# Fitting a nanobody to a DUF6985 domain-containing protein

How can one binder complement both oily and charged side chains? This site on a DUF6985 domain-containing protein from Actinomycetes sets an aromatic-rich helical surface beside an acidic loop. Burying nonpolar surface pays, but polar groups stripped of water need new partners.

Target sequence: MTGTINFDYDTEYDLYVSDPVAVPQLGISSTTFRFEKELVDTAGLPRIRAAIDALRSSTTDLIVQATPYVYQLYKLYFDMADKYDWEQYLPDLPEAEVWNLVNEVGSWCTVVREDDHVLIAVECDVEWDVEHGMMMVYRDGATLVKVGSAAEAYTNVDGSIFGEEG

Starting nanobody: QVQLVESGGGLVQPGGSLRLSCAASGSDISDLPSGWYRQAPGEQRESVASMLTDGDTDYADSVKGRFTISRDNAKNTVALQMNSLKPEDTAVYYCHALILIEEKPAFYWGQGTQVTVSS

In silico complex, binder last:
């Protein structure tokens, strides 16, 4: 039986940070959930904890669910590199191999509020954008709402999951 | 670190002209593939003009003959001359560049500059 996830306020970084925990359905053995203290005031710890617990206890294979969107994101970057004759830097891979280009899933997870929802952004290091990385964003638990550059907004304006520019 | 800063946007009447400029710092842009994208409300961001390291250019069909991308290596800038502007050119215009960091790509974008074509 696992206990309740604990959060400590880190005065040095001005953030709440969780104990290290696993997210097995994303293949994450250890990550932390981080959020500004204003999120506690606006959403409350019970809601934040429920979203994290729902993600961690999902019965969906979150890697399989995300795979087509991660592939679509990669292909966008591959196609952009190809436009500049830089395709030699990004391999043309089938969908089943796209995770070979993801160097780390969930180095950390950011928790934020959007309207009446709690979002969790799982930050990933990827070969196709080593400066910005990728995020997979989950709404109110394990509902995938975006796969895109970690430099973008947490949701797309058209409500789509795939992180097309813009 | 690499930074891209756009300027030159604004309000212009149909048939008018604007020149957008993108100043780069942190890297010599003459060695970078770079270009311009735009995004209108409710639409996807689209490529407008691009320039490869060797100076070859490519344009969206909707702007061919009206827009010209150019590079000033001495000022480390890339520019977009926009002539014969139409209301459908109204968008936020983004400068971008592709950079290699230890032989791996990174994509950089400016903050965007608004272009509005309206009577």
């Amino acid at each position: 039986m696992t206990g309740t996830i604990n959060f400590d306020y880190d005065t040095e970084y001005d953030l709440y940070v969780s104990d290290p925990v696993a997210v097995p359905q994303l293949g994450i053995s250890s990550t932390t959930f981080r959020f500004e203290k204003e999120l506690v005031d606006t959403a409350g710890l019970p809601r934040i904890r429920a979203a994290i617990d729902a993600l961690r206890s999902s019965t969906t294979d979150l890697i399989v669910q995300a795979t087509p969107y991660v592939y679509q994101l990669y292909k966008l970057y591959f196609d952009m590199a190809d436009k500049y004759d830089w395709e030699q830097y990004l391999p043309d891979l089938p969908e089943a191999e796209v995770w070979n280009l993801v160097n780390e899933v969930g180095s950390w997870c950011t928790v934020v509020r959007e309207d009446d929802h709690v979002l969790i952004a799982v930050e990933c290091d990827v070969e196709w954008d080593v400066e910005h990385g990728m995020m997979m964003v989950y709404r109110d638990g394990a509902t995938l709402v975006k796969v895109g550059s970690a430099a973008e907004a947490y949701t797309n304006v058209d409500g789509s999951i795939f992180g097309e520019e813009g | 670190q690499v930074q891209l800063v756009e300027s030159g946007g604004g309000l212009v009447q149909p048939g008018g002209s604007l020149r957008l400029s993108c100043a780069a710092s942190g890297s010599d842009i003459s060695d970078l593939p770079s270009g311009w994208y735009r995004q209108a409300p409710g639409e996807q961001r689209e490529s407008v003009a691009s320039m490869l390291t060797d100076g070859d250019t490519d344009y969206a069909d909707s702007v061919k003959g009206r827009f010209t991308i150019s590079r000033d290596n001495a000022k480390n800038t890339v520019a977009l001359q926009m002539n014969s502007l139409k209301p459908e050119d109204t968008a936020v215009y983004y400068c971008h560049a592709l950079i290699l960091i230890e032989e791996k790509p990174a994509f950089y974008w400016g903050q965007g500059t608004q272009v509005t074509v309206s009577s």

All structures and outcomes here are computed predictions, untested by experiment. Residues are numbered sequentially along each chain, without an antibody scheme, and every mutation is in the binder.

## 1. Y108R

Binder Y108, in CDR3, packs against and hydrogen-bonds to target E131. Is the Y108R variant worse at binding than the starting design?

Yes, it is predicted to be worse, with no reliable bound pose. The nearby acid apparently cannot compensate for losing tyrosine, so the starting design stays.

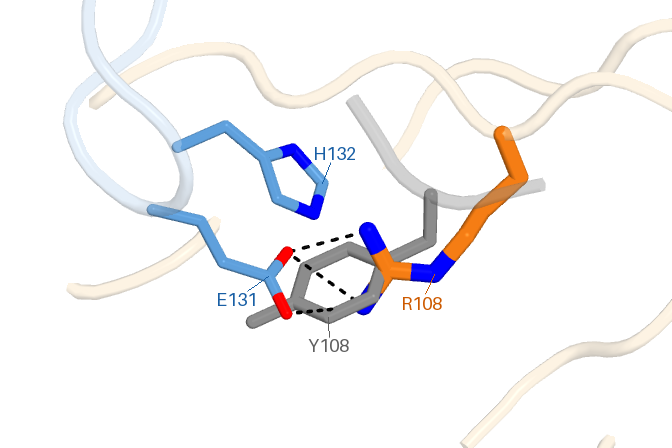
Y108R, with the old side chain gray, the new one orange, and target E131 and H132 blue. The close-ups each come from a single predicted structure, whose polar contacts are dashed; the text follows the consensus of the predictions, so the two can differ.

## 2. P33A/E103G

Binder P33, in CDR1, rests on target Y84 and W86; binder E103, in CDR3, grazes target Y89. True or false: P33A/E103G would outperform the starting design.

True, by a large predicted margin, and it becomes the best design so far. Both positions keep their partners. Binder S47, H96 and F107 gain contacts with target K83, M80 and A81 respectively, while a salt bridge to K83 and a hydrogen bond to E131 disappear. Added flexibility may help the loops settle, but neither mutation can be credited alone.

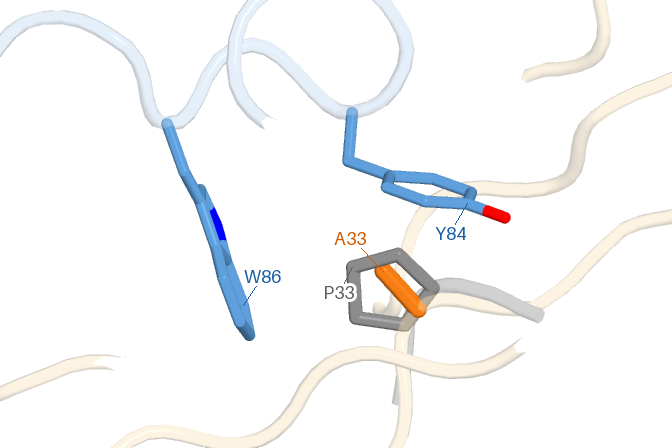
P33A beside target Y84 and W86.

## 3. I99V/Y108W

In CDR3, I99 skims target W86, and binder Y108 now lies against target E131 and H132. Should I prioritize I99V/Y108W?

No, predicted binding falls sharply. Tryptophan keeps both partners and hydrogen-bonds to H132, but despite gains elsewhere, contacts with target A81, D85 and V130 are lost. The pair may shift how the binder sits.

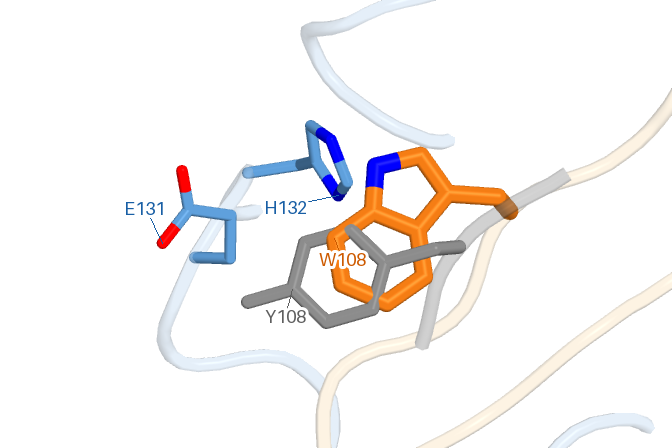
Y108W beside target E131 and H132.

## 4. L100N

Binder L100, in CDR3, nestles against target W86 and Y89. Does L100N improve binding, or is it a liability?

It is a severe predicted liability, leaving no dependable pose. These rings probably need a nonpolar partner, whereas asparagine's amide is costly to bury.

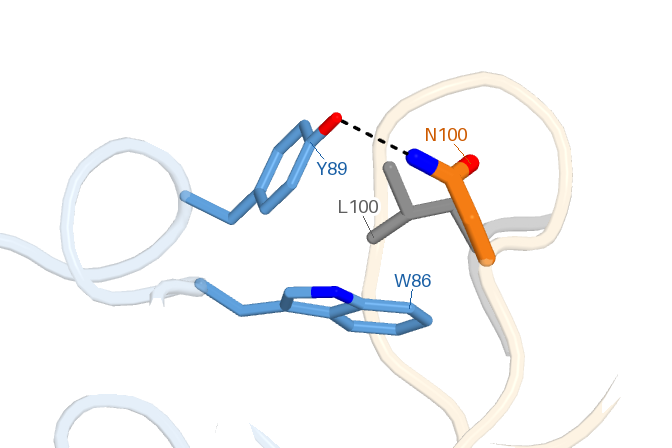
L100N beside target W86 and Y89.

## 5. F107D

Binder F107, in CDR3, contacts target Y77, M80, A81 and D129, and its backbone hydrogen-bonds to D129 and H132. Is F107D worse than the best design so far?

Yes, it is predicted to be far worse, and its placement is uncertain. Aspartate likely forfeits the ring's packing while bringing negative charge to an acidic loop.

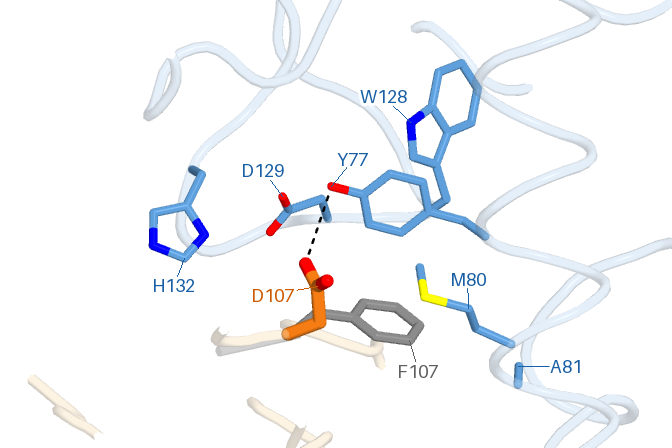
F107D among target Y77, M80, A81, W128, D129 and H132.

## 6. A97M/Y108F

In CDR3, A97 brushes target Y84, while binder Y108 meets target E131 and H132. True or false: A97M/Y108F would outperform the best design so far.

False, it is expected to fall far short. Phenylalanine retains both partners, and methionine finds no lasting one. The contacts do not explain the drop or show which mutation causes it.

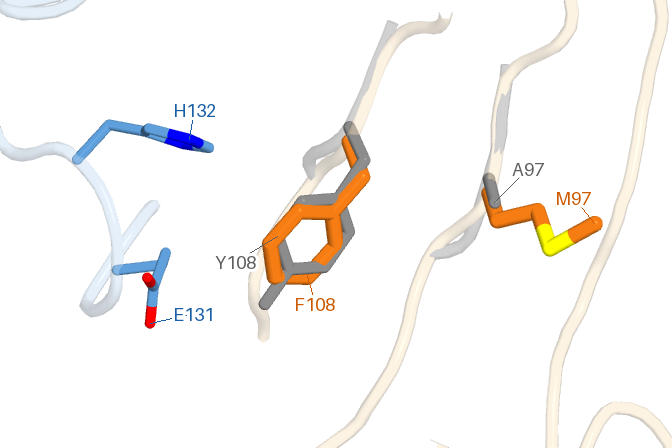
A97M/Y108F with target E131 and H132.

## 7. F107H

Binder F107 lies between the target's helical Y77, M80 and A81 and its loop residue D129. Should I prioritize F107H?

Yes, predicted binding rises, and this variant is carried forward. Histidine loses target A81 but keeps the other contacts and hydrogen-bonds to the backbone of target W128. Binder Y108 also regains its hydrogen bond to target E131. A polar ring probably suits this boundary because it can both pack and bond.

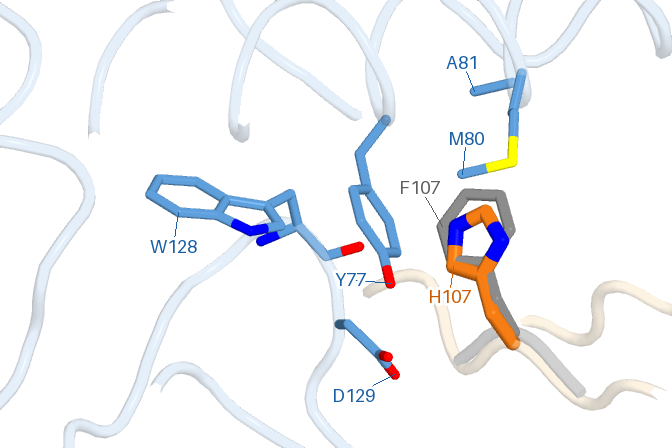
F107H among target Y77, M80, A81, W128 and D129.

## 8. K104R

Binder K104, in CDR3, touches target V130 and forms a salt bridge with target E127. Does K104R improve binding, or is it a liability?

Neither, it is predicted to be neutral, and lysine stays. Arginine keeps the bridge and the V130 contact, suggesting that either long, positive side chain serves.

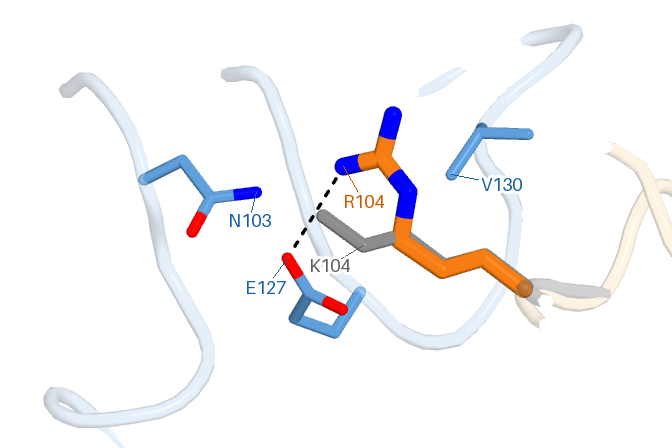
K104R beside target N103, E127 and V130.

## 9. S50D/G103W

Binder S50, in CDR2, sits against target Y84, while binder G103 scarcely reaches target Y89. Is S50D/G103W worse than the best design so far?

Yes, computed binding is weaker, although aspartate adds a salt bridge to target K83 and tryptophan packs against Y89. These contacts leave the loss unexplained; dehydrating a charge or giving up glycine's flexibility might outweigh them.

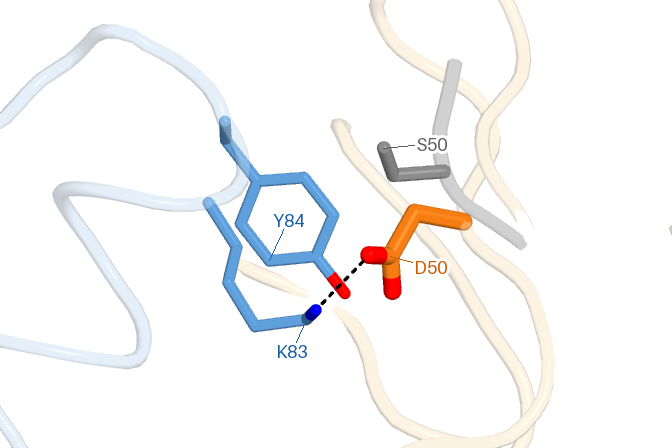
S50D beside target K83 and Y84.

## 10. P105F/H107F

In CDR3, P105 touches target L90 and shares a backbone hydrogen bond with target V130. Binder H107 bonds to the backbone of target W128. True or false: P105F/H107F would outperform the best design so far.

False, its predicted binding is much weaker. Binder F105 reaches further, adding target A81, W86, Y89 and W128, but histidine's side-chain bond is gone and binder L98 loses target A81. Crowding may compound the cost of undoing F107H.

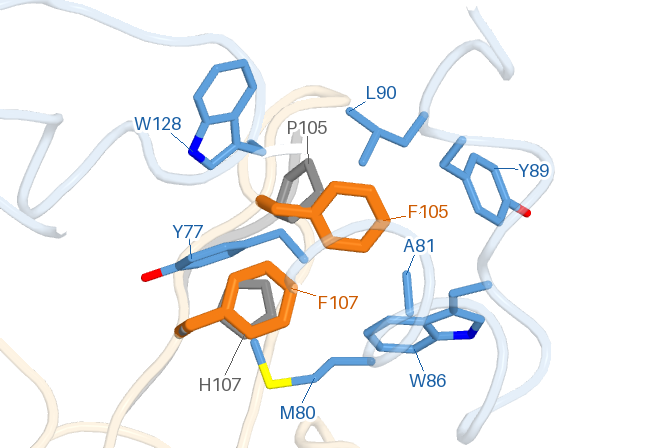
P105F/H107F among target Y77, M80, W86, Y89, L90 and W128.

## 11. L52M/T53I

In CDR2, L52 leans on target Y84 and D85, and its neighbor T53 on target W86. Is L52M/T53I worth prioritizing?

Yes, modelled binding improves, making this the best design so far. The partners are unchanged. Flexible methionine and nonpolar isoleucine may fit the rings better, though their contributions cannot be separated.

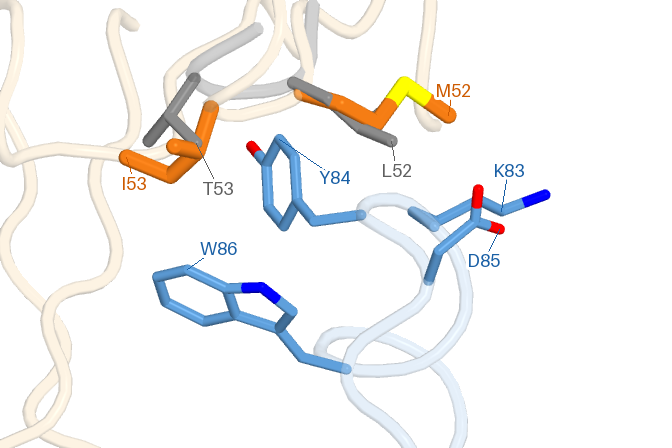
L52M/T53I beside target K83, Y84, D85 and W86.

## 12. L98E/H107L

In CDR3, L98 contacts target A81, Y84 and W86, while binder H107 links target Y77 and M80 to the acidic loop. Is L98E/H107L an improvement or a liability?

It is a major predicted liability, with no credible pose. Glutamate may bury a charge among nonpolar groups, and leucine lacks histidine's polar ring; either could be responsible.

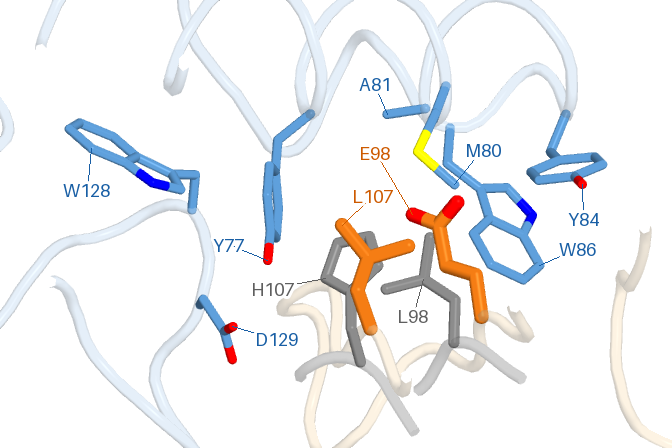
L98E/H107L among target Y77, M80, A81, Y84, W86 and W128.

## 13. L98I/K104R

Binder L98 fits against target A81, Y84 and W86, and binder K104 pairs with target E127. Is L98I/K104R worse than the best design so far?

No, it is predicted to be about equivalent, and is not adopted. Both positions retain their partners, probably because nonpolar bulk and positive charge are preserved.

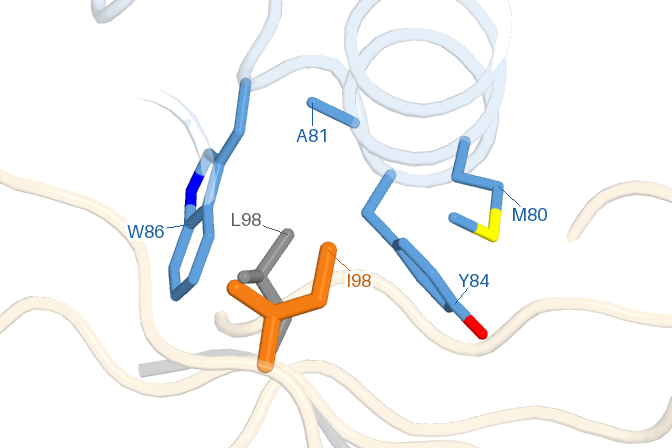
L98I beside target M80, A81, Y84 and W86.

## 14. P105R

Binder P105 rests against target L90, its backbone bonded to target V130. True or false: P105R would outperform the best design so far.

False, it is predicted to do far worse, and no trustworthy pose emerges. A long, charged side chain probably fits poorly in this nonpolar spot.

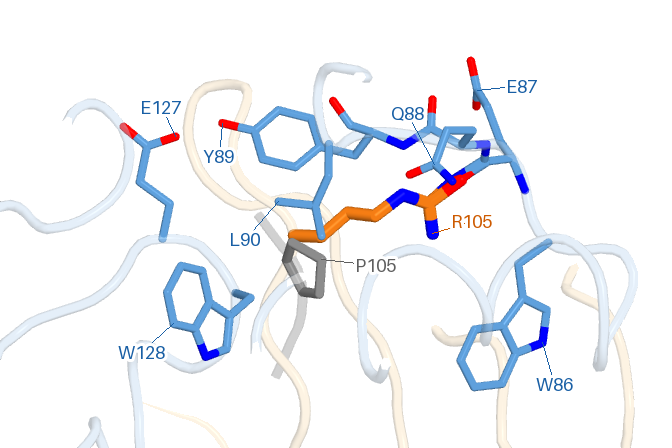
P105R near target W86, Y89, L90, E127 and W128.

## 15. L98I/P105L

Binder L98 touches target A81, Y84 and W86, and binder P105 touches target L90. Should I prioritize L98I/P105L?

There is no particular reason to: predicted binding is about unchanged, and neither mutation is kept. Isoleucine loses A81, while leucine adds target Y89 and preserves the backbone bond. Modest nonpolar bulk seems sufficient at 105.

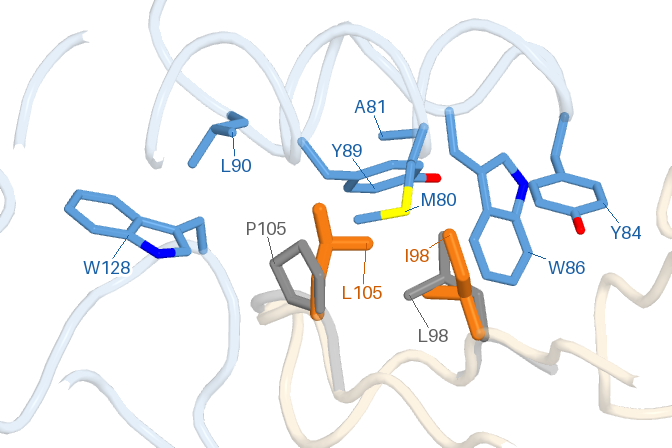
L98I/P105L among target A81, Y84, W86, Y89 and L90.

## 16. S34W/H107K

Binder S34, in CDR1, lightly touches target Y84; binder H107 meets target Y77, M80, W128 and D129. Does S34W/H107K help binding or hurt it?

It hurts predicted binding badly, leaving the pose unresolved. Tryptophan may be too bulky here, or lysine may be a poor substitute for a flat ring.

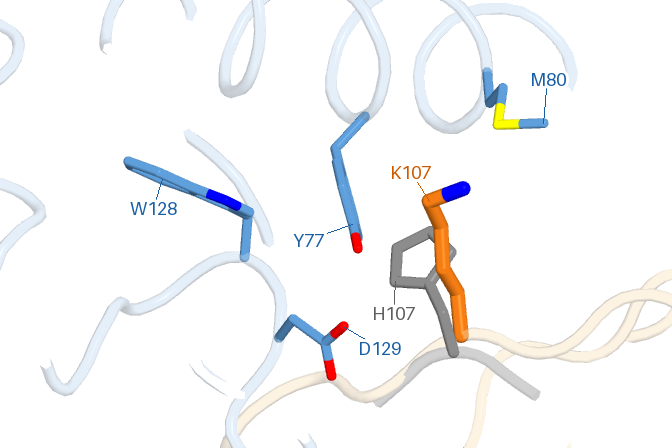
H107K among target Y77, M80, W128 and D129.

## 17. S34T/K104R

Binder S34 sits at the fringe of target Y84, and binder K104 contacts target E127 and V130. Is S34T/K104R worse than the best design so far?

No, the two roughly tie in predicted binding, so the earlier design stays. Threonine remains peripheral and arginine keeps the salt bridge, suggesting that these conservative mutations disturb little.

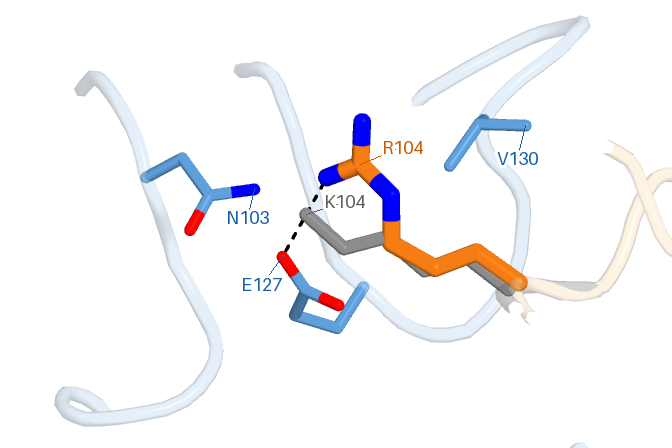
K104R with target N103, E127 and V130.

## What this target wants

The best design overall carries P33A/L52M/T53I/E103G/F107H and is predicted to bind far better than the start, with a confidently modelled interface.

Final sequence: QVQLVESGGGLVQPGGSLRLSCAASGSDISDLASGWYRQAPGEQRESVASMMIDGDTDYADSVKGRFTISRDNAKNTVALQMNSLKPEDTAVYYCHALILIEGKPAHYWGQGTQVTVSS

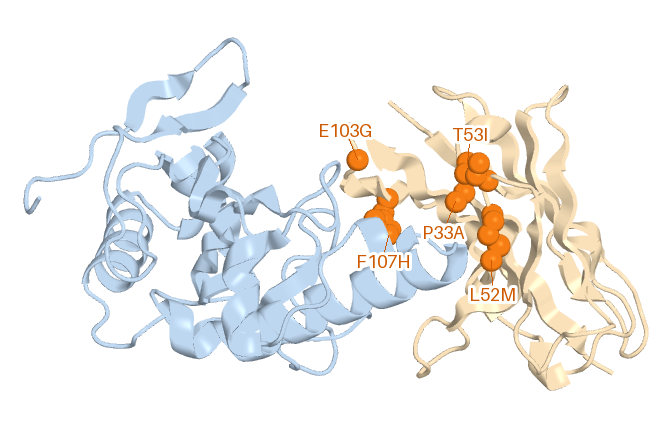
The final complex, with the target pale blue, the binder pale orange and mutated side chains as orange spheres.

The predictions favor nonpolar cover over target Y84, W86, Y89 and L90: leucine or isoleucine at binder position 98, leucine at 100, and proline or leucine at 105. Binder A33 with G103, and M52 with I53, are favored as pairs. Binder H96 hydrogen-bonds to target Y84 but is never varied.

Along the target's acidic loop, they favor lysine or arginine at binder position 104, histidine over phenylalanine at 107, and tyrosine at 108. They argue against asparagine at 100, aspartate at 107 and arginine at 105 or 108. They also counsel caution with bulk: every variant introducing tryptophan, always alongside another mutation, fares worse, even when it gains contacts.